Mutating a nanobody against a bacterial VapC toxin

The nanobody covered a patch of helices and adjoining loops on a bacterial VapC family toxin from a type II toxin-antitoxin system. In the starting model, its CDR3 lay across hydrophobic side chains bordered by charged ones, while CDR1, CDR2 and the framework met a neighbouring helix end and an acidic loop. All structures and effects described here came from computation, and none from experiment.

Target sequence: MIGLDTNVLVRYLVQDDPKQSQLASQLMSGFTSADPGYLSLIVLVETIWVLRRSYKLDPRDISRAILKLSSAEEILVESPEMVRRAARESAGGADFADALIVLSGRDSGCEYTATFDQRAAELDGMELLR

Starting nanobody: QVQLVESGGGLVQAGGSLRLSCAASGNISSSYIMGWYRQTPGSQRELVATINWGESYYAGNTNYVDSVKGRFTISGDNAKNTVYLQMSSLKPEDTAVYYCNLNRLLGPVLEEDNYWGQGTQVTVSS

Backbone model:
């Protein structure tokens, strides 16, 4: 089982570098349900940040892509139900990392997650610290 | 919807030049990668050149496959929504069908975000 670093996943998704995107695509095509590629939460958060900030992609498009990747038999995602929930929240306007933070906290028994960010506090389970 | 119209292919002698054009029309509203692929019979399509387009921080960046670097130049004209591939010092191995592609940056996962032209033949005689 081979893990994917952020730069490999970005080259695969974006296809903006003929050499590296070709290599990334070849690696992805070799994954099977018996020997999948692995995506960690850290790689997903970083990838989404790059796609949002550097590539200016619409979060709804990113969410659809993450949902498809997390459902592929040849891809194993860390905490896949949590990732899918965070992707759906992000499609609705929430930040993906903020959604993961609150969901991860809830899974560990947190009462809520404290934040200074007014927009993040709109998420159920986050509370603004005043 | 996006439509891509290619032109500029043809027959040229080795060492010659051609300029391919790809005019994009329709709803082109966010960041894109525009590129040229080529394909010979019996082979998979090869990505030849890319240009980052639209609102991306990387807008205007270009990349090439090693075999064409220094010989081919991809460029864009925002006023005409057109991308060009200037091909110089052409070799017989550059003979292929060239396809224009517009990728909304997630085309490998989201097929509906990936648009193709019909292709234009480039033939380089020795």
């Amino acid at each position: 089982m081979i893990g994917l670093d952020t730069n490999v996943l970005v080259r695969y998704l974006v296809q903006d570098d003929p050499k590296q995107s070709q290599l990334a695509s070849q690696l992805m095509s070799g994954f099977t349900s018996a020997d999948p590629g692995y995506l960690s939460l850290i790689v997903l958060v970083e990838t989404i940040w790059v796609l949002r900030r550097s590539y200016k992609l619409d979060p709804r498009d990113i969410s659809r892509a993450i949902l498809k990747l997390s459902s592929a038999e040849e891809i194993l995602v860390e905490s896949p139900e949590m990732v899918r929930r965070a992707a759906r929240e992000s499609a609705g306007g929430a930040d993906f990392a903020d959604a993961l933070i609150v969901l991860s906290g809830r899974d560990s028994g947190c009462e809520y997650t404290a934040t200074f960010d007014q927009r993040a506090a709109e998420l159920d389970g986050m509370e603004l610290l005043r | 919807q996006v439509q891509l119209v290619e032109s500029g292919g043809g027959l040229v002698q080795a060492g010659g030049s051609l300029r391919l054009s790809c005019a994009a029309s329709g709803n082109i509203s966010s960041s894109y990668i525009m590129g040229w692929y080529r394909q010979t019979p019996g082979s998979q399509r090869e990505l030849v050149a890319t240009i980052n387009w639209g609102e991306s921080y990387y807008a205007g960046n270009t990349n090439y496959v090693d075999s064409v670097k220094g010989r081919f130049t991809i460029s864009g004209d925002n006023a005409k929504n057109t991308v060009y591939l200037q091909m110089s010092s052409l070799k017989p191995e550059d003979t292929a069908v060239y396809y224009c592609n517009l990728n909304r940056l997630l085309g490998p996962v989201l097929e509906e975000d990936n648009y193709w032209g019909q292709g234009t033949q480039v033939t380089v005689s020795s």

Each design was made from the incumbent, the best design up to that point, and compared with it. Mutated residues always belonged to the binder.

Design 1. Computed arginine in place of Ser31, isoleucine in place of Tyr58 and serine in place of Leu106 against the starting nanobody; the outcome was negative for predicted binding. No reliable pose emerged. Ser31 and Tyr58 had both contacted target Tyr55, and Leu106 had rested against target Leu13, Leu57, Asp61 and Ala65, a largely nonpolar site that serine would probably fill poorly.

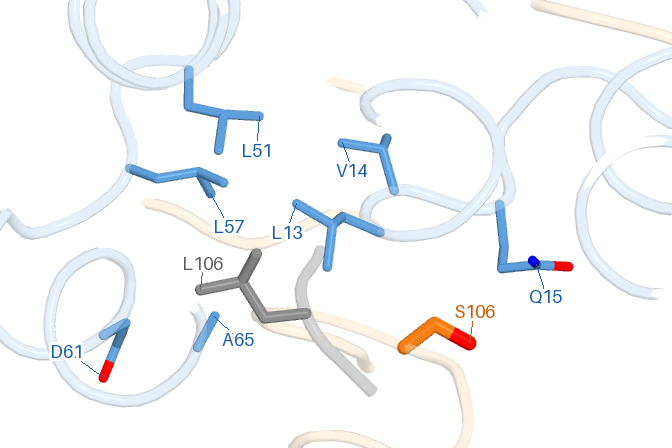
Serine in place of Leu106, with the old side chain gray, the new one orange, and target residues including Leu13, Leu57 and Ala65 blue. Dashes in these pictures mark polar contacts in a single prediction; a bond that most other predictions lack is treated as absent in the text.

Design 2. The mutations to threonine in place of Val109, asparagine in place of Leu110 and proline in place of Glu112 compromised predicted affinity. The binder could not be placed with confidence. Val109 and Leu110 had covered the target helix around Ala65, and Glu112 had formed a salt bridge with target Arg64, so both hydrophobic burial and charge pairing may have suffered.

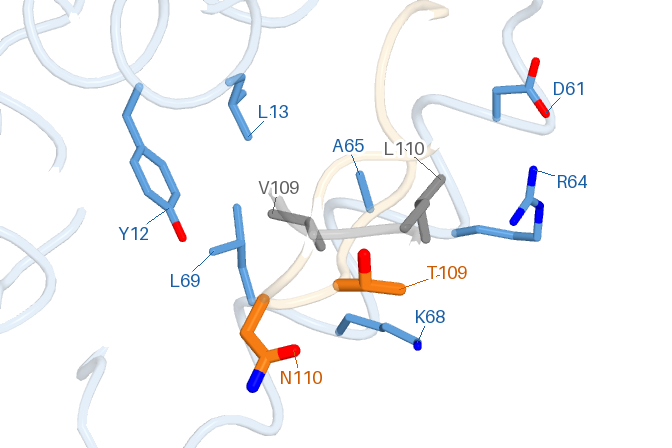
Asparagine in place of Leu110 and threonine in place of Val109, laid onto the earlier pose beside target Arg64, Ala65 and Lys68.

Design 3. My guess from the models was that glycine in place of Ser31 and isoleucine in place of Leu105 greatly strengthened binding. Gly31 gave up a hydrogen bond to the backbone of target Tyr55, while Ile105 kept leucine's target partners, Val14, Tyr55 and Leu57. Binder Leu106 gained a backbone-to-backbone hydrogen bond with target Leu13, suggesting a better-seated CDR3, although some contacts elsewhere lapsed. Both mutations were carried forward, their contributions unresolved.

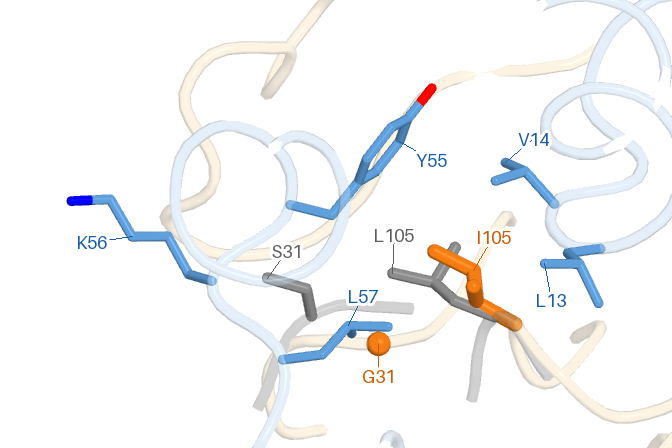
Isoleucine in place of Leu105 and glycine in place of Ser31, with target Val14, Tyr55 and Leu57.

Design 4. It seemed that glutamine in place of Tyr57, threonine in place of Leu106 and glutamine in place of Glu112 left predicted affinity far lower. The pose was uncertain. In the incumbent, Tyr57 had met target Ser54, Glu112 had paired with target Arg64, and Leu106 had reached target Leu51 and Ile62, which the shorter threonine might miss.

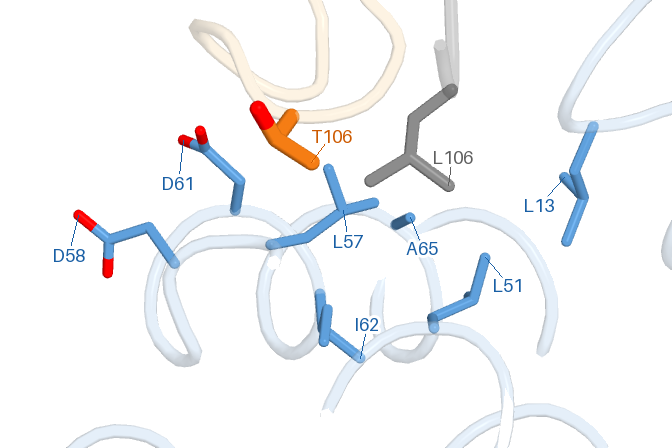
Threonine in place of Leu106, laid onto the earlier pose among target Leu13, Leu51, Leu57 and Ile62.

Design 5. Consequence of isoleucine in place of Ser30, aspartate in place of Asn52 and leucine in place of Ile105: greatly weakened binding in the prediction. No dependable complex was obtained. Ser30 and Asn52 had only grazed the target. A new negative charge near target Asp16 could have hurt, as could reversing the earlier mutation at 105.

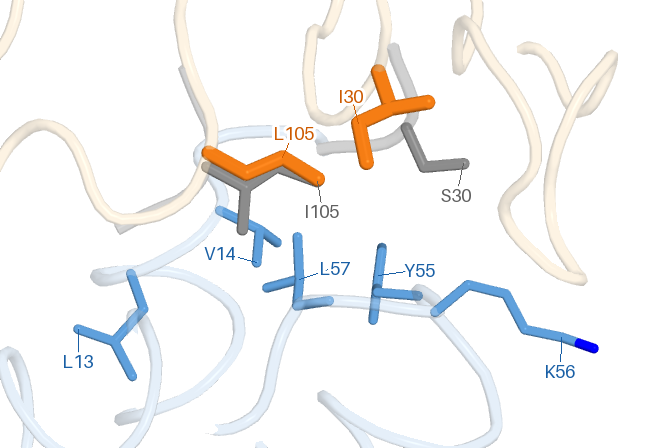
Leucine in place of Ile105 and isoleucine in place of Ser30, with target Val14, Tyr55 and Lys56.

Design 6. Computed threonine in place of Ser56 and phenylalanine in place of Leu106 against the incumbent; the outcome was strongly negative for predicted binding. The model settled on no clear pose. Ser56 had leaned on target Tyr55, and Leu106 had occupied a hydrophobic pocket. Phenylalanine kept the nonpolar character, but its ring may have been too bulky.

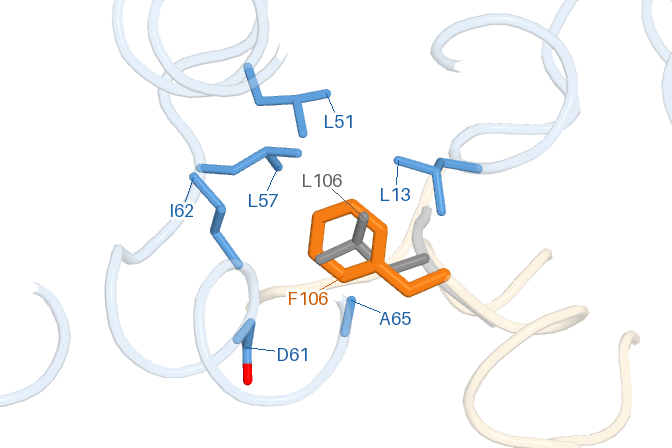
Phenylalanine in place of Leu106, among target Leu13, Leu51, Leu57 and Ile62.

Design 7. The mutations to glutamate in place of Asn52, alanine in place of Pro108 and glycine in place of Asp113 boosted predicted affinity. The contacts did not explain why. Glu52 only brushed target Ser54 and Tyr55, Ala108 lost most of proline's contact with target Tyr12 and Gln15, and position 113 had no stable partner before or after. All three entered the incumbent.

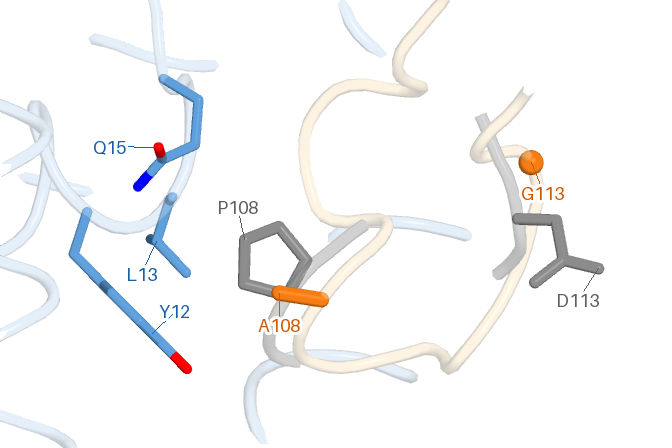
Alanine in place of Pro108 and glycine in place of Asp113, with target Tyr12, Leu13 and Gln15.

Design 8. My guess was that tyrosine in place of Gly31, glutamine in place of Asn103 and phenylalanine in place of Leu110 sharply weakened modelled binding. Gly31 and Asn103 had made only glancing contacts, while Leu110 had lain against target Arg64 and Ala65. Every replacement was larger, so crowding was plausible, but there was no trustworthy pose to check.

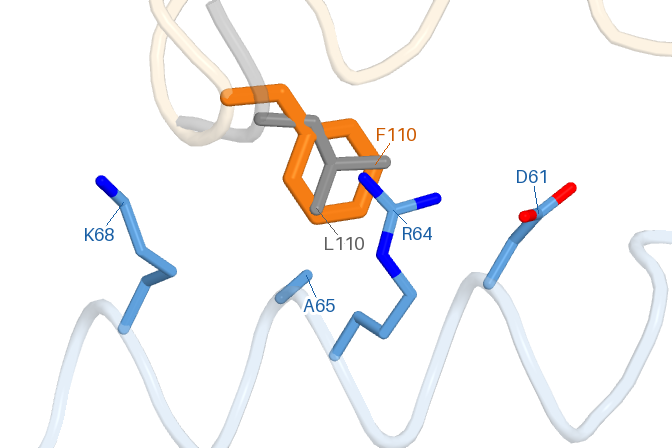
Phenylalanine in place of Leu110, beside target Asp61, Arg64, Ala65 and Lys68.

Design 9. It seemed that histidine in place of Asn103 and lysine in place of Ala108 left predicted affinity higher. Where asparagine had skimmed target Gln15, His103 lay against it and hydrogen-bonded to the backbone of target Val14 and Gln15. Lys108 rested on target Tyr12 and Gln15, presumably using its long aliphatic stem, and binder Val109 gained contact with target Leu13. Fuller coverage of this stretch probably helped, and both mutations were kept.

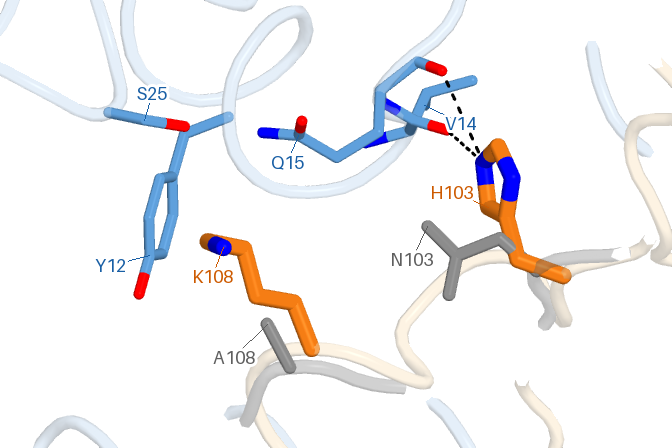
Histidine in place of Asn103 and lysine in place of Ala108, with target Tyr12, Val14 and Gln15.

Design 10. Consequence of threonine in place of Leu106 and alanine in place of Leu110: much weaker predicted binding. The binder's placement became uncertain. Shortening both leucines likely removed nonpolar contact from the target pocket around Leu13 and Leu57 and from the adjacent target Arg64 and Ala65.

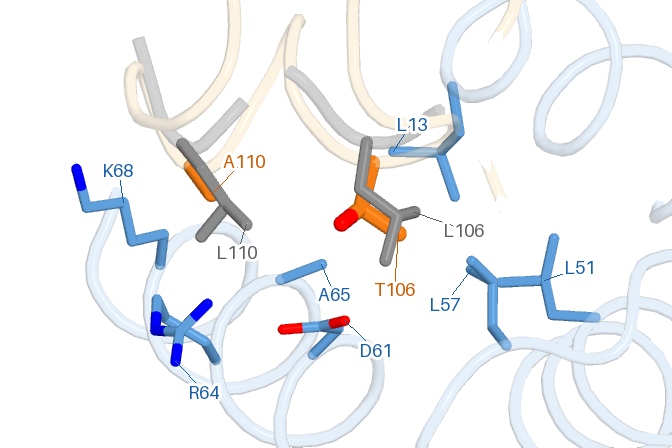
Threonine in place of Leu106 and alanine in place of Leu110, with target Leu13, Leu57, Arg64 and Ala65.

Design 11. Computed proline in place of both Glu52 and Arg104, with aspartate in place of Leu110, against the incumbent; the outcome was negative for predicted binding. The prolines lost Glu52's contact with target Tyr55 and Arg104's salt bridge to target Asp61. Asp110 traded leucine's packing for a salt bridge to target Lys68, and binder Leu106 no longer reached target Leu51 and Ile62. The new ion pair apparently could not repay those losses.

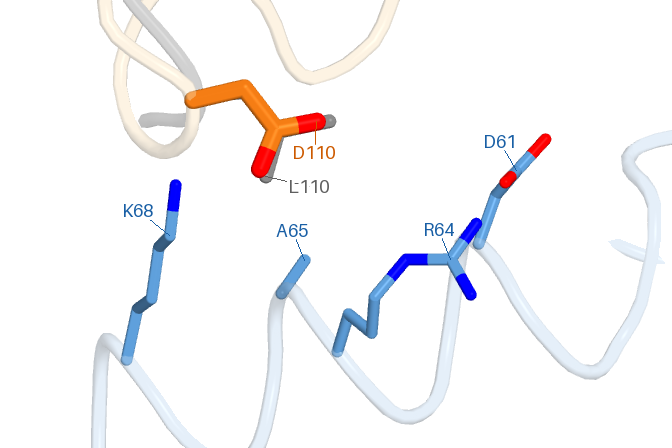
Aspartate in place of Leu110, beside target Arg64, Ala65 and Lys68.

Design 12. The mutations to phenylalanine in place of Glu52 and leucine in place of Ile105 severely compromised predicted affinity. Phe52 added contacts with target Val14 and Asp16, and binder Tyr57 and Tyr58 gained contact with target Ser54, but Leu105 lost target Tyr55. Together with design 5, this suggested that the β-branched isoleucine fitted better, though neither design isolated it.

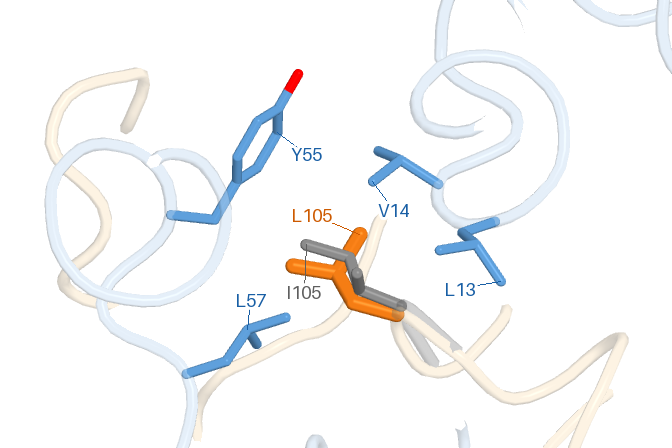
Leucine in place of Ile105, with target Val14, Tyr55 and Leu57.

Design 13. My guess from the models was that asparagine in place of Thr50 and tyrosine in place of Val109 weakened binding. Asn50 preserved the hydrogen bond to the backbone of target Asp16, and Tyr109 added target Tyr12 to valine's partners. However, binder Leu106, Lys108 and Leu110 lost contact with target Asp61, Gln15 and Ala65, respectively, as though the ring had displaced its neighbours.

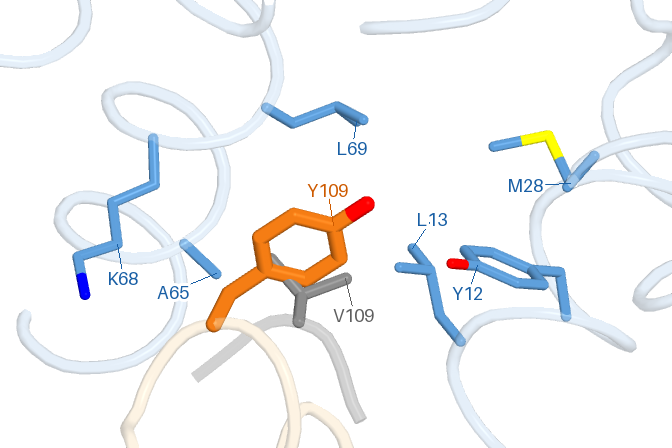
Tyrosine in place of Val109, among target Tyr12, Leu13, Lys68 and Leu69.

Design 14. It seemed that histidine in place of Leu106, with isoleucine in place of both Leu110 and Glu112, left computed affinity far lower. No convincing pose was found. A polar ring probably suited Leu106's pocket badly, while the other mutations reshaped the side chain over target Ala65 and removed the charge that had paired with target Arg64.

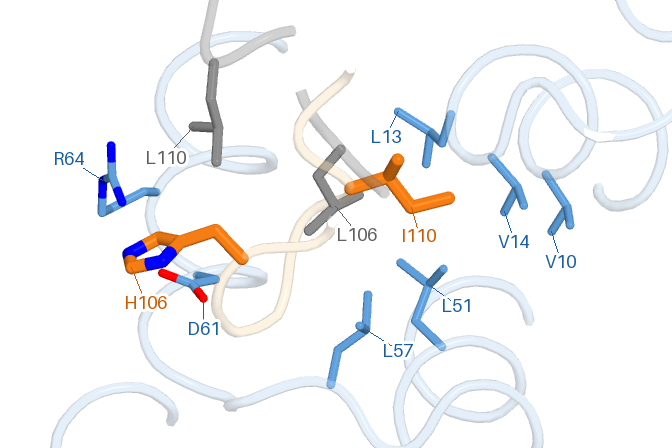
Histidine in place of Leu106 and isoleucine in place of Leu110, laid onto the earlier pose near target Leu13, Leu57 and Arg64.

Design 15. Consequence of tyrosine in place of Ile105 and valine in place of Leu106: greatly weakened predicted binding. Tyr105 retained isoleucine's partners. Val106 kept the backbone hydrogen bond to target Leu13 but packed only against target Leu57 and Ala65, losing leucine's packing against target Leu13, Leu51, Asp61 and Ile62. An underfilled pocket was a likely cause, although tyrosine's bulk may have contributed.

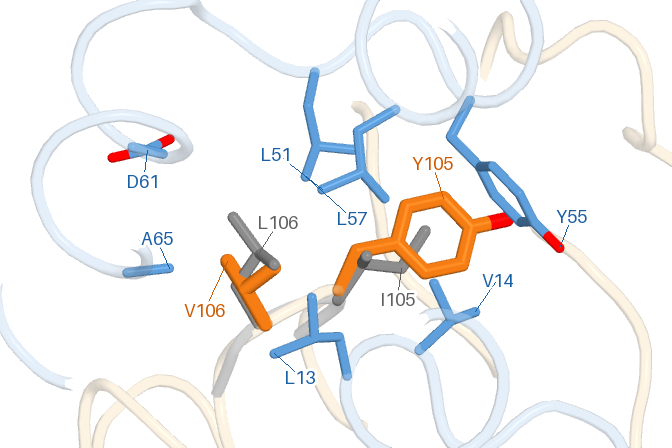
Valine in place of Leu106 and tyrosine in place of Ile105, with target Leu13, Leu51, Tyr55 and Leu57.

Design 16. Computed proline in place of Ile33, isoleucine in place of Val109 and methionine in place of Leu110 against the incumbent; the outcome was strongly negative for predicted binding. The complex could not be modelled reliably. Ile33 had rested on target Val14 and Asp16, and proline may have distorted the binder's backbone there. The conservative CDR3 mutations might also have fitted the target helix less well.

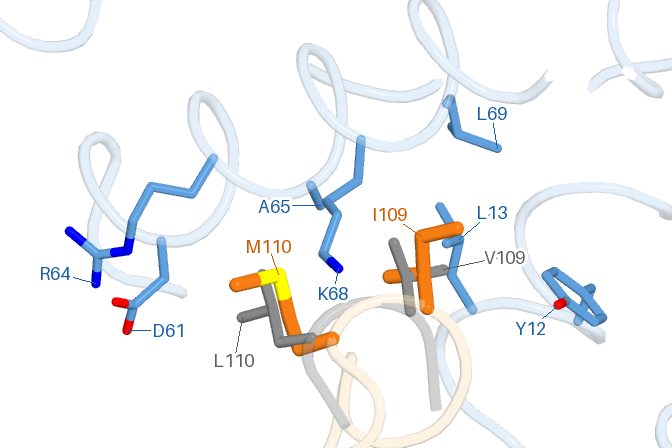
Isoleucine in place of Val109 and methionine in place of Leu110, with target Arg64, Ala65, Lys68 and Leu69.

Design 17. The mutations to lysine in place of Ser30, valine in place of Trp53 and aspartate in place of Glu112 boosted predicted affinity. Ser30 had lacked a stable partner, whereas Lys30 lay along target Lys56 and hydrogen-bonded to its backbone. Position 53 made no lasting contact either way, and Asp112 gave up the salt bridge to target Arg64. The new CDR1 contact was a plausible but unproven source of the gain. All three mutations were retained.

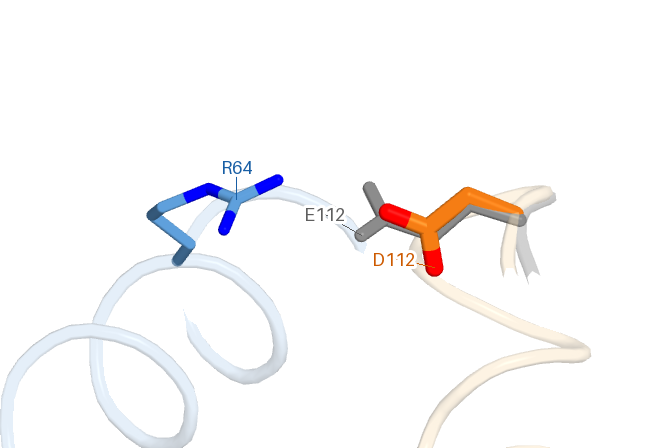
Aspartate in place of Glu112, with target Arg64.

Design 17 was the best overall, with a confidently modelled interface and far better predicted binding than the starting nanobody. It combined the mutations of designs 3, 7, 9 and 17, with lysine superseding alanine at 108.

Final nanobody: QVQLVESGGGLVQAGGSLRLSCAASGNISKGYIMGWYRQTPGSQRELVATIEVGESYYAGNTNYVDSVKGRFTISGDNAKNTVYLQMSSLKPEDTAVYYCNLHRILGKVLEDGNYWGQGTQVTVSS

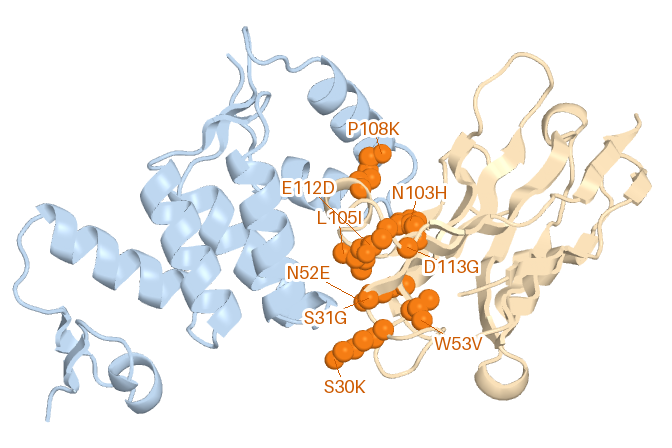
The whole final complex, with the target pale blue, the binder pale orange and side chains that differ from the start as orange spheres.

The predictions favored an aliphatic CDR3 core of closely matched shape. Binder Leu106 filled the pocket lined by target Leu13, Leu51, Leu57, Ile62 and Ala65, and its backbone bonded to target Leu13. Binder Ile105 covered target Val14, Tyr55 and Leu57, while binder Val109 and Leu110 covered the target helix from Arg64 to Leu69.

Around that core, they favored polar side chains that reached the target's backbone: binder His103 at target Val14 and Gln15, binder Thr50 and Asn63 at target Asp16, and binder Lys30 at target Lys56. Binder Lys108 covered target Tyr12, and binder Arg104 kept its salt bridge to target Asp61, whereas the bridge to target Arg64 appeared dispensable.

The changes to avoid were smaller, polar or aromatic residues at binder position 106, a return to leucine at 105, and replacement of Val109 or Leu110. Every design containing one of these fared worse, though mutations always came in groups, so each preference remained an inference.